Researcher: The target is a DUF4846 domain-containing protein from Flavobacteriales.

Target sequence: MKKIISGIVILITVSSCKSDKTSSKFNTENEHPKSSASENTVQINKAENTIRKRFSAPEGYQWVEEKSGSFGYFIENFKLKPYRSQILKYDETPIATQHLHEAVFDIDTGNKDLQQCADAVIRLRAEYLWTTGQSDKIMFHFTSGDVVSWNDYKNGIRAFVNGNSVNFRRTAGSDDSYENFRNYLDLIFNYAGTISLNKETQPVIKNADLKTGDLLIIPGSPGHVVFISGVCRNQKGEKLYLLSEGFTPAQSVHVLSNPFNRRISPWYNLDIDDPETKTARYIFKPTNFRQF

Starting minibinder: MRVNADASVEISEEDLEQLFEMVESGFEIEDGEELEFEHGGDRALISYLRYDEEENSIFLLLRNPDPEAQQPVPVLIVRDEDGEYTVSSQ

All structures and binding effects discussed here are computed, not measured.

What do the binder replacements Glu14Ser and Ser47Asp do?

Modeller: Together they are predicted to be damaging. Position 14 has no steady contact either way. On a strand, Ser47 only grazes target Phe260, while Asp47 packs against it and forms a salt bridge with target Lys278. However, the binder adopts a different pose, and these local gains don't explain the result.

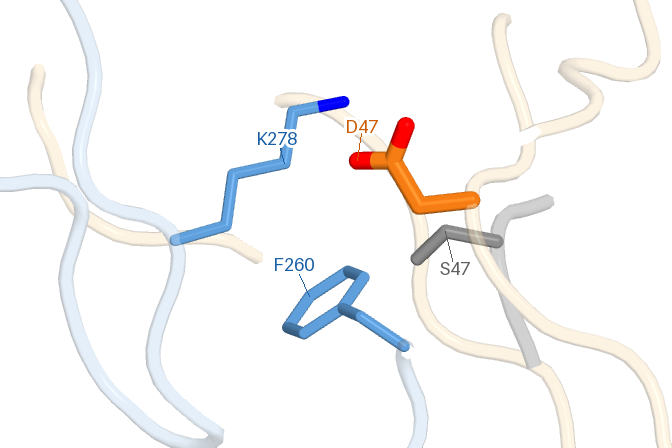
Ser47Asp beside target Phe260 and Lys278, with the old side chain gray, the new one orange and target residues blue. Dashes in these pictures mark polar contacts in a single prediction; the discussion ignores those that don't recur across predictions.

Researcher: What about Gln90Leu?

Modeller: That mutant is a poorer predicted binder. Leucine keeps glutamine's contact with target Ala96 and adds Thr97, but the pose shifts. Despite new polar contacts elsewhere, binder Asp31 stops packing on target Phe260 and binder Leu76 leaves target His99, which may outweigh the gains.

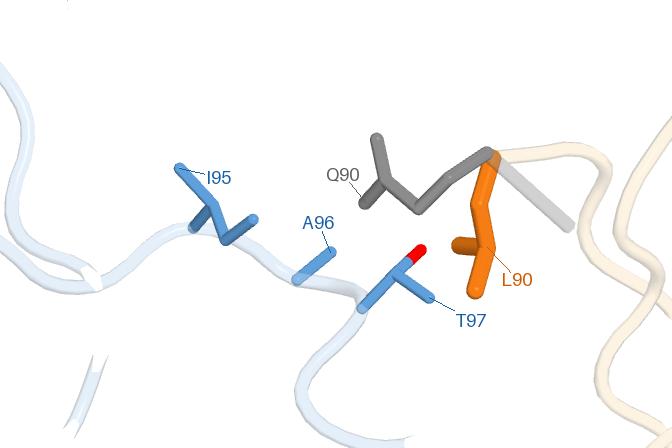
Gln90Leu with target Ile95, Ala96 and Thr97.

Researcher: And Glu13Asp with Glu14Asp?

Modeller: The pair is predicted to be tolerated. Neither helix glutamate has a steady partner. Asp13 reaches target Met1 and other contacts form nearby, without apparent benefit, so the starting design remains the incumbent.

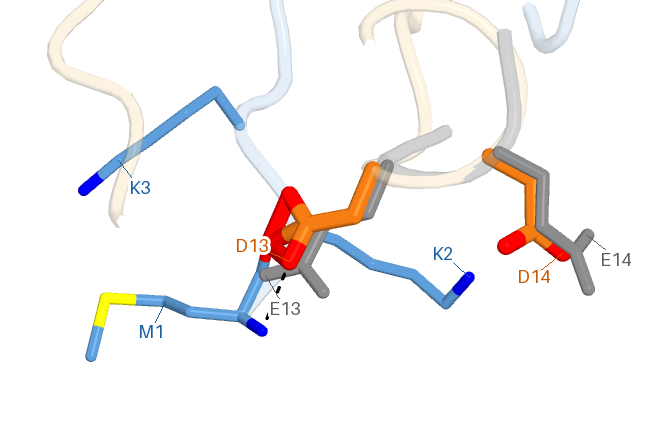
Glu13Asp and Glu14Asp near target Met1, Lys2 and Lys3, with the old binder overlaid on the new pose.

Researcher: How does Ser89Thr fare?

Modeller: Expected affinity is about unchanged. This loop serine has no lasting contact, and threonine, a methyl group larger, only brushes target Ala96.

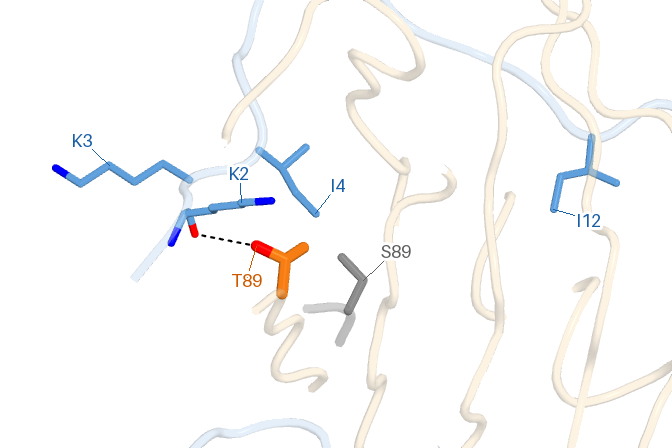
Ser89Thr with target Lys2, Lys3, Ile4 and Ile12.

Researcher: What happens with Leu35Phe and Glu38Arg?

Modeller: These strand replacements leave predicted binding much the same. Phe35 keeps leucine's packing on target Phe26 but loses Asn27, and Arg38 lacks glutamate's backbone hydrogen bond to target Lys25. Either that stretch matters little, or a new salt bridge from binder Glu34 to target Lys278 compensates.

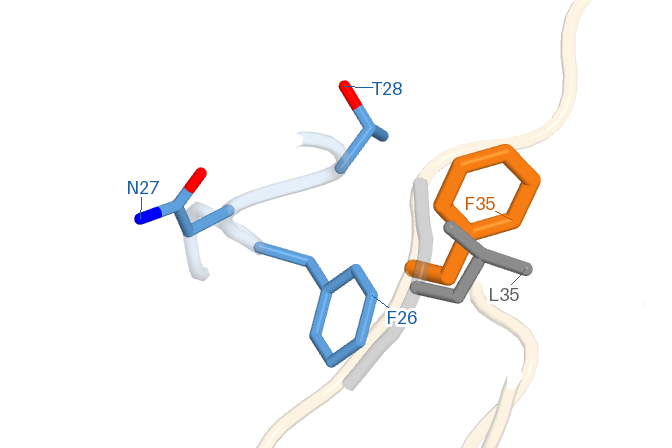
Leu35Phe with target Phe26, Asn27 and Thr28.

Researcher: And Arg50Thr with Gln70Arg?

Modeller: They are expected to enhance affinity, and this mutant becomes the incumbent. Thr50 gives up arginine's packing on target His99. In a loop, Arg70 retains glutamine's packing on target Ile218 and its backbone pairing with Ile283, though a further hydrogen bond to that backbone disappears. The contacts don't account for the gain, and neither replacement can be credited alone.

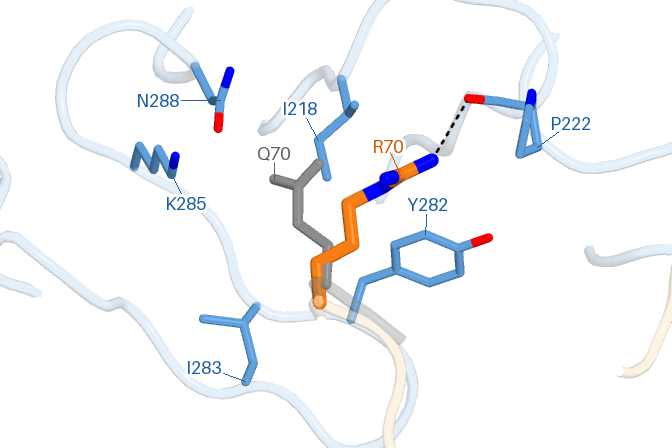
Gln70Arg with target Ile218, Tyr282, Ile283, Lys285 and Asn288.

Researcher: What does Pro72Ile do?

Modeller: It is predicted to be advantageous and is carried forward. The loop proline only skims target Thr279 and Arg281 to Ile283. Isoleucine packs on target Lys278, Ala280, Arg281 and Ile283, and forms a backbone hydrogen bond with Arg281. Proline has no amide hydrogen to donate, so isoleucine probably helps through both its backbone and its hydrophobic side chain. Binder Arg63 also gains a salt bridge to target Glu276.

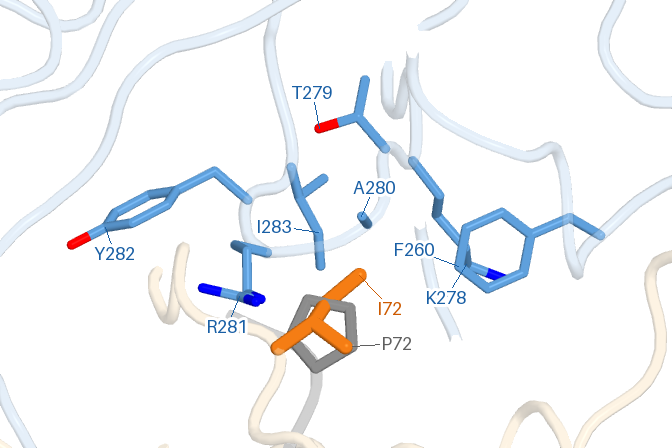
Pro72Ile with target Phe260 and Lys278 through Ile283.

Researcher: What about Asp15Val with Ile72Pro?

Modeller: Expect reduced affinity. Position 15 has no steady contact as either residue. Proline still touches target Arg281 and Ile283, but loses the backbone bond and the packing on Lys278 and Ala280. Binder Arg63 loses its salt bridge too. This mirrors the previous mutant, making proline the likelier cause.

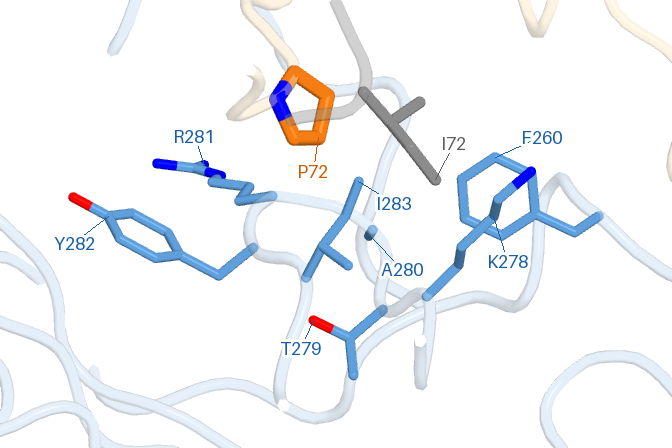
Ile72Pro with target Phe260 and Lys278 through Ile283.

Researcher: And Val3Leu with Glu10Leu?

Modeller: Both together are predicted to be tolerated. On the binder's first strands, Leu3 newly grazes target Leu11, and position 10 trades a faint contact with target Thr13 for faint ones with Ile8 to Ile10. The leucines probably bury too little surface to matter.

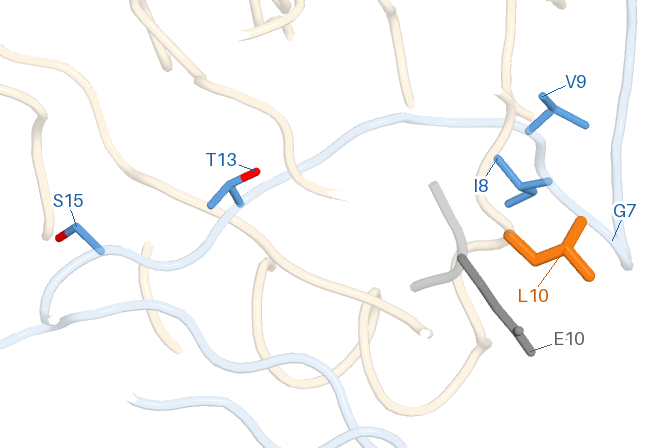
Glu10Leu with target Gly7, Ile8, Val9, Thr13 and Ser15.

Researcher: How about Glu30Lys?

Modeller: The charge reversal makes little predicted difference. This loop glutamate is only in passing contact with target Arg262, so there seems little to lose when lysine settles on target Pro33 instead.

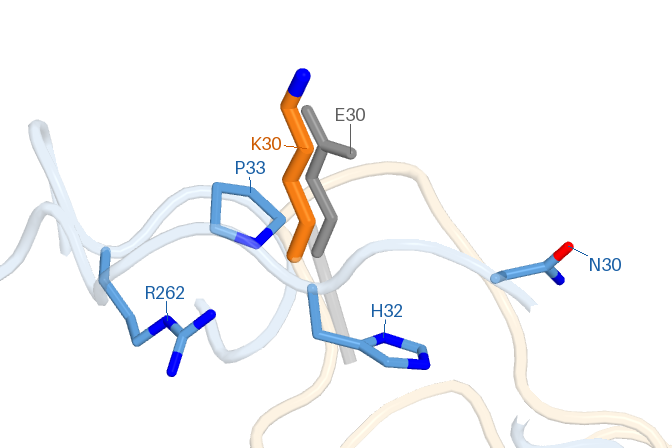
Glu30Lys with target Asn30, His32, Pro33 and Arg262.

Researcher: What comes of Leu16Ile with Ser89Thr?

Modeller: This is a better predicted binder and takes over as the incumbent. Neither the helix position nor the loop position holds a steady contact, before or after. As the pose shifts, binder Asp31 gains a hydrogen bond to target Ser36, while packing on target Phe26 and binder Glu28's salt bridge to target Arg262 go. The effect seems indirect. Ser89Thr alone was neutral, but in an earlier background, so the credit remains uncertain.

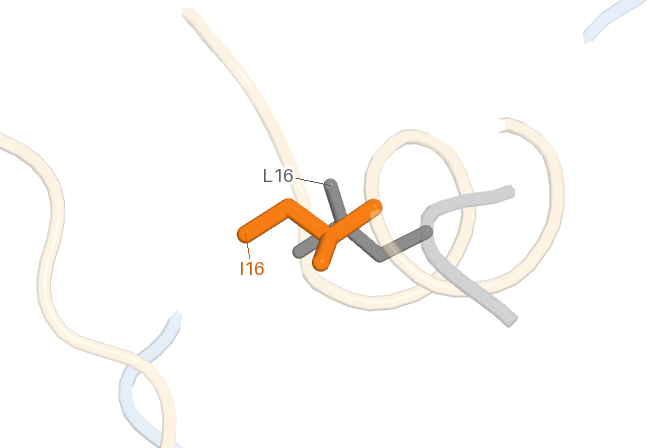
Leu16Ile, with the old binder overlaid on the new pose and no target residue near enough to draw.

Researcher: And Gln18Ile with Arg70Gln?

Modeller: Predicted affinity holds about level. Helix position 18 moves from target Ile12 to Ile8. In the incumbent, Arg70 hydrogen-bonds to target Asn288 and lies against the like-charged Lys285. Glutamine drops both contacts but keeps the Ile218 packing and Ile283 backbone pairing, suggesting that arginine itself is dispensable.

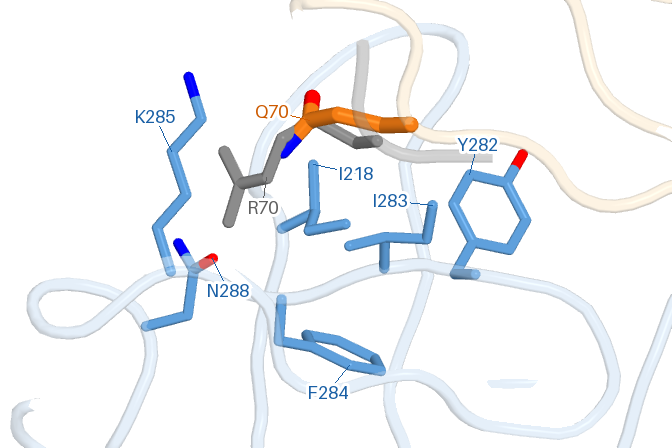
Arg70Gln with target Ile218, Tyr282 through Lys285, and Asn288.

Researcher: What do Arg63Trp and Tyr85Arg do?

Modeller: They are expected to reduce affinity. Position 85 has no steady contact either way. On its strand, Arg63 packs on target Ile283 and forms a salt bridge with Glu276, despite the nearby positive Lys278. Tryptophan packs on Lys278 and Ile283 but cannot replace that charge pair, and binder Pro74 leaves target Arg281. The lost bridge is a plausible cause, though Tyr85Arg may contribute.

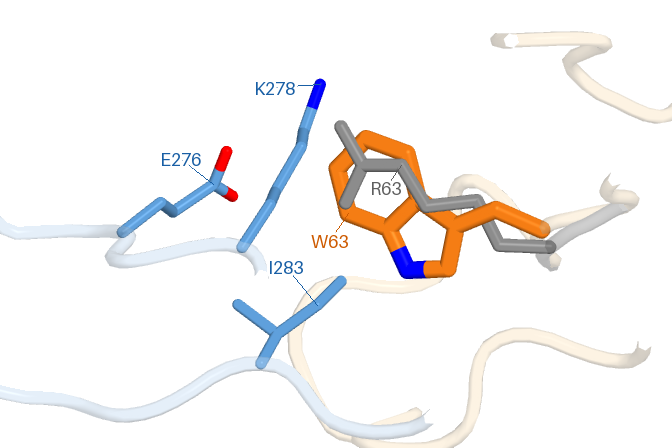
Arg63Trp with target Glu276, Lys278 and Ile283, with the old binder overlaid on the new pose.

Researcher: And Ile11Val with His39Val?

Modeller: That mutant is predicted to bind much like the incumbent. Ile11 has no steady partner, His39 only brushes target Gly7, and neither valine makes a lasting contact.

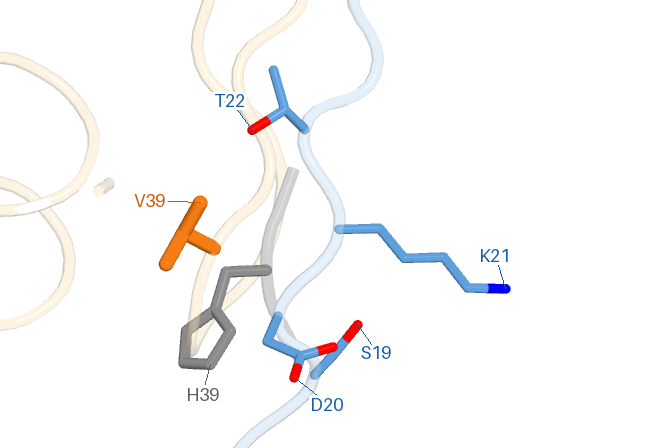
His39Val with target Ser19 through Thr22, with the old binder overlaid on the new pose.

Researcher: How do Glu38Ala and Leu61Glu fare?

Modeller: The combination is predicted to be damaging. Ala38 gains packing and a backbone bond with target Val9, where glutamate had no steady contact. But Leu61, on a strand, sits against target Leu100, Pro259 and Phe260, and Glu61 keeps only Leu100. Placing a charge at this hydrophobic patch is probably costly.

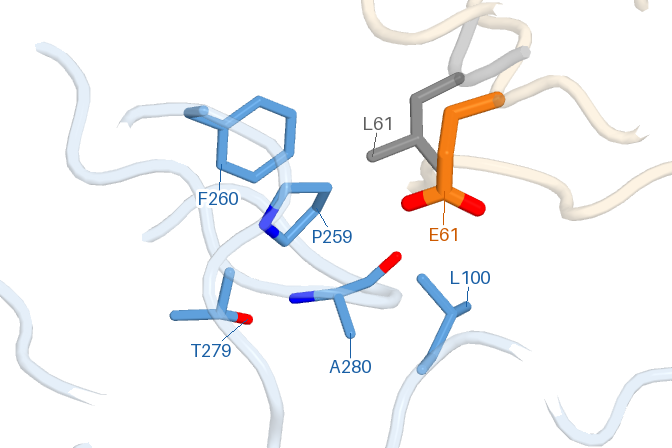
Leu61Glu with target Leu100, Pro259, Phe260, Thr279 and Ala280.

Researcher: What about Asp15Ser and Gly83Ala?

Modeller: No real change in affinity is expected. Neither position engages the target steadily, before or after. Binder Asp31 loses its hydrogen bond to target Ser36, so that bond appears nonessential.

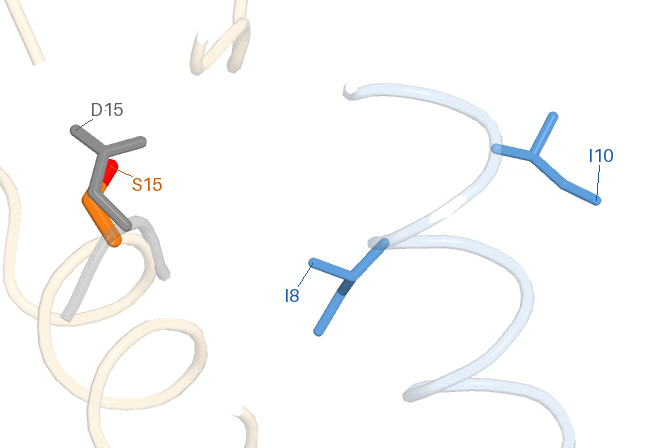
Asp15Ser with target Ile8 and Ile10.

Researcher: And Leu61Thr with Arg70Met?

Modeller: These are predicted to be tolerated, and the incumbent stays. Like glutamate, Thr61 keeps only target Leu100, which suggests that charge, more than lost packing, hurt the Glu61 mutant. Met70 could also be compensating: it gives up target Lys285 and Asn288 but adds Tyr282, keeping Ile218 and the Ile283 backbone pairing.

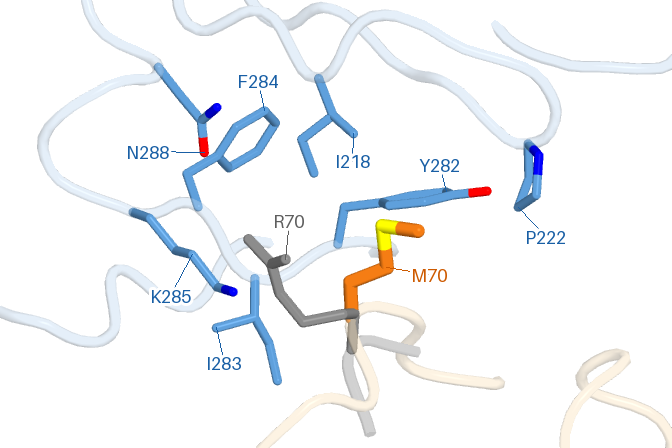
Arg70Met with target Ile218, Pro222, Tyr282 through Lys285, and Asn288.

Researcher: Which design is best overall?

Modeller: The one carrying Leu16Ile, Arg50Thr, Gln70Arg, Pro72Ile and Ser89Thr. It is a far better predicted binder than the start, with a confidently modelled interface.

Final sequence: MRVNADASVEISEEDIEQLFEMVESGFEIEDGEELEFEHGGDRALISYLTYDEEENSIFLLLRNPDPEARQIVPVLIVRDEDGEYTVSTQ

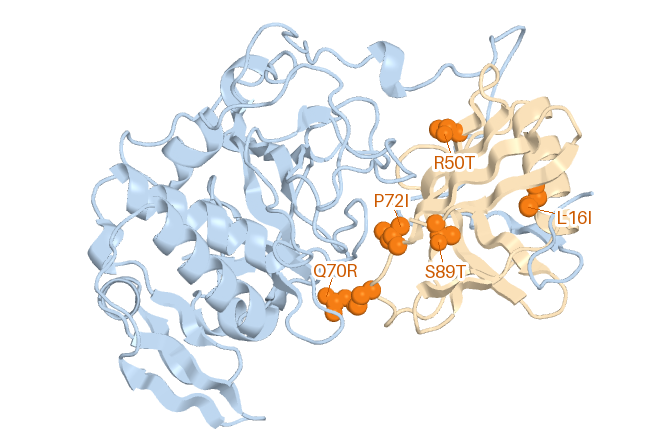
The final complex, with the target pale blue, the binder pale orange and side chains differing from the start as orange spheres.

Researcher: What does this target want from a binder?

Modeller: The predictions favor a binder loop that pairs its backbone with target Arg281 and Ile283. Binder position 72 does better with hydrophobic isoleucine than with proline, while 70 accepts arginine, glutamine or methionine, each packing on target Ile218. They also favor arginine at 63, facing target Glu276, and an uncharged residue at 61, against target Leu100. Binder Phe59 and Leu76 supply hydrophobic packing at target His99, and binder Asp31 pairs with target Arg262, though these were never varied.

The predictions argue against proline at 72 and leucine at 90 and, less certainly because they came paired with other replacements, glutamate at 61, tryptophan at 63 and aspartate at 47. Extra contacts with the target's N-terminal stretch bring no consistent predicted benefit.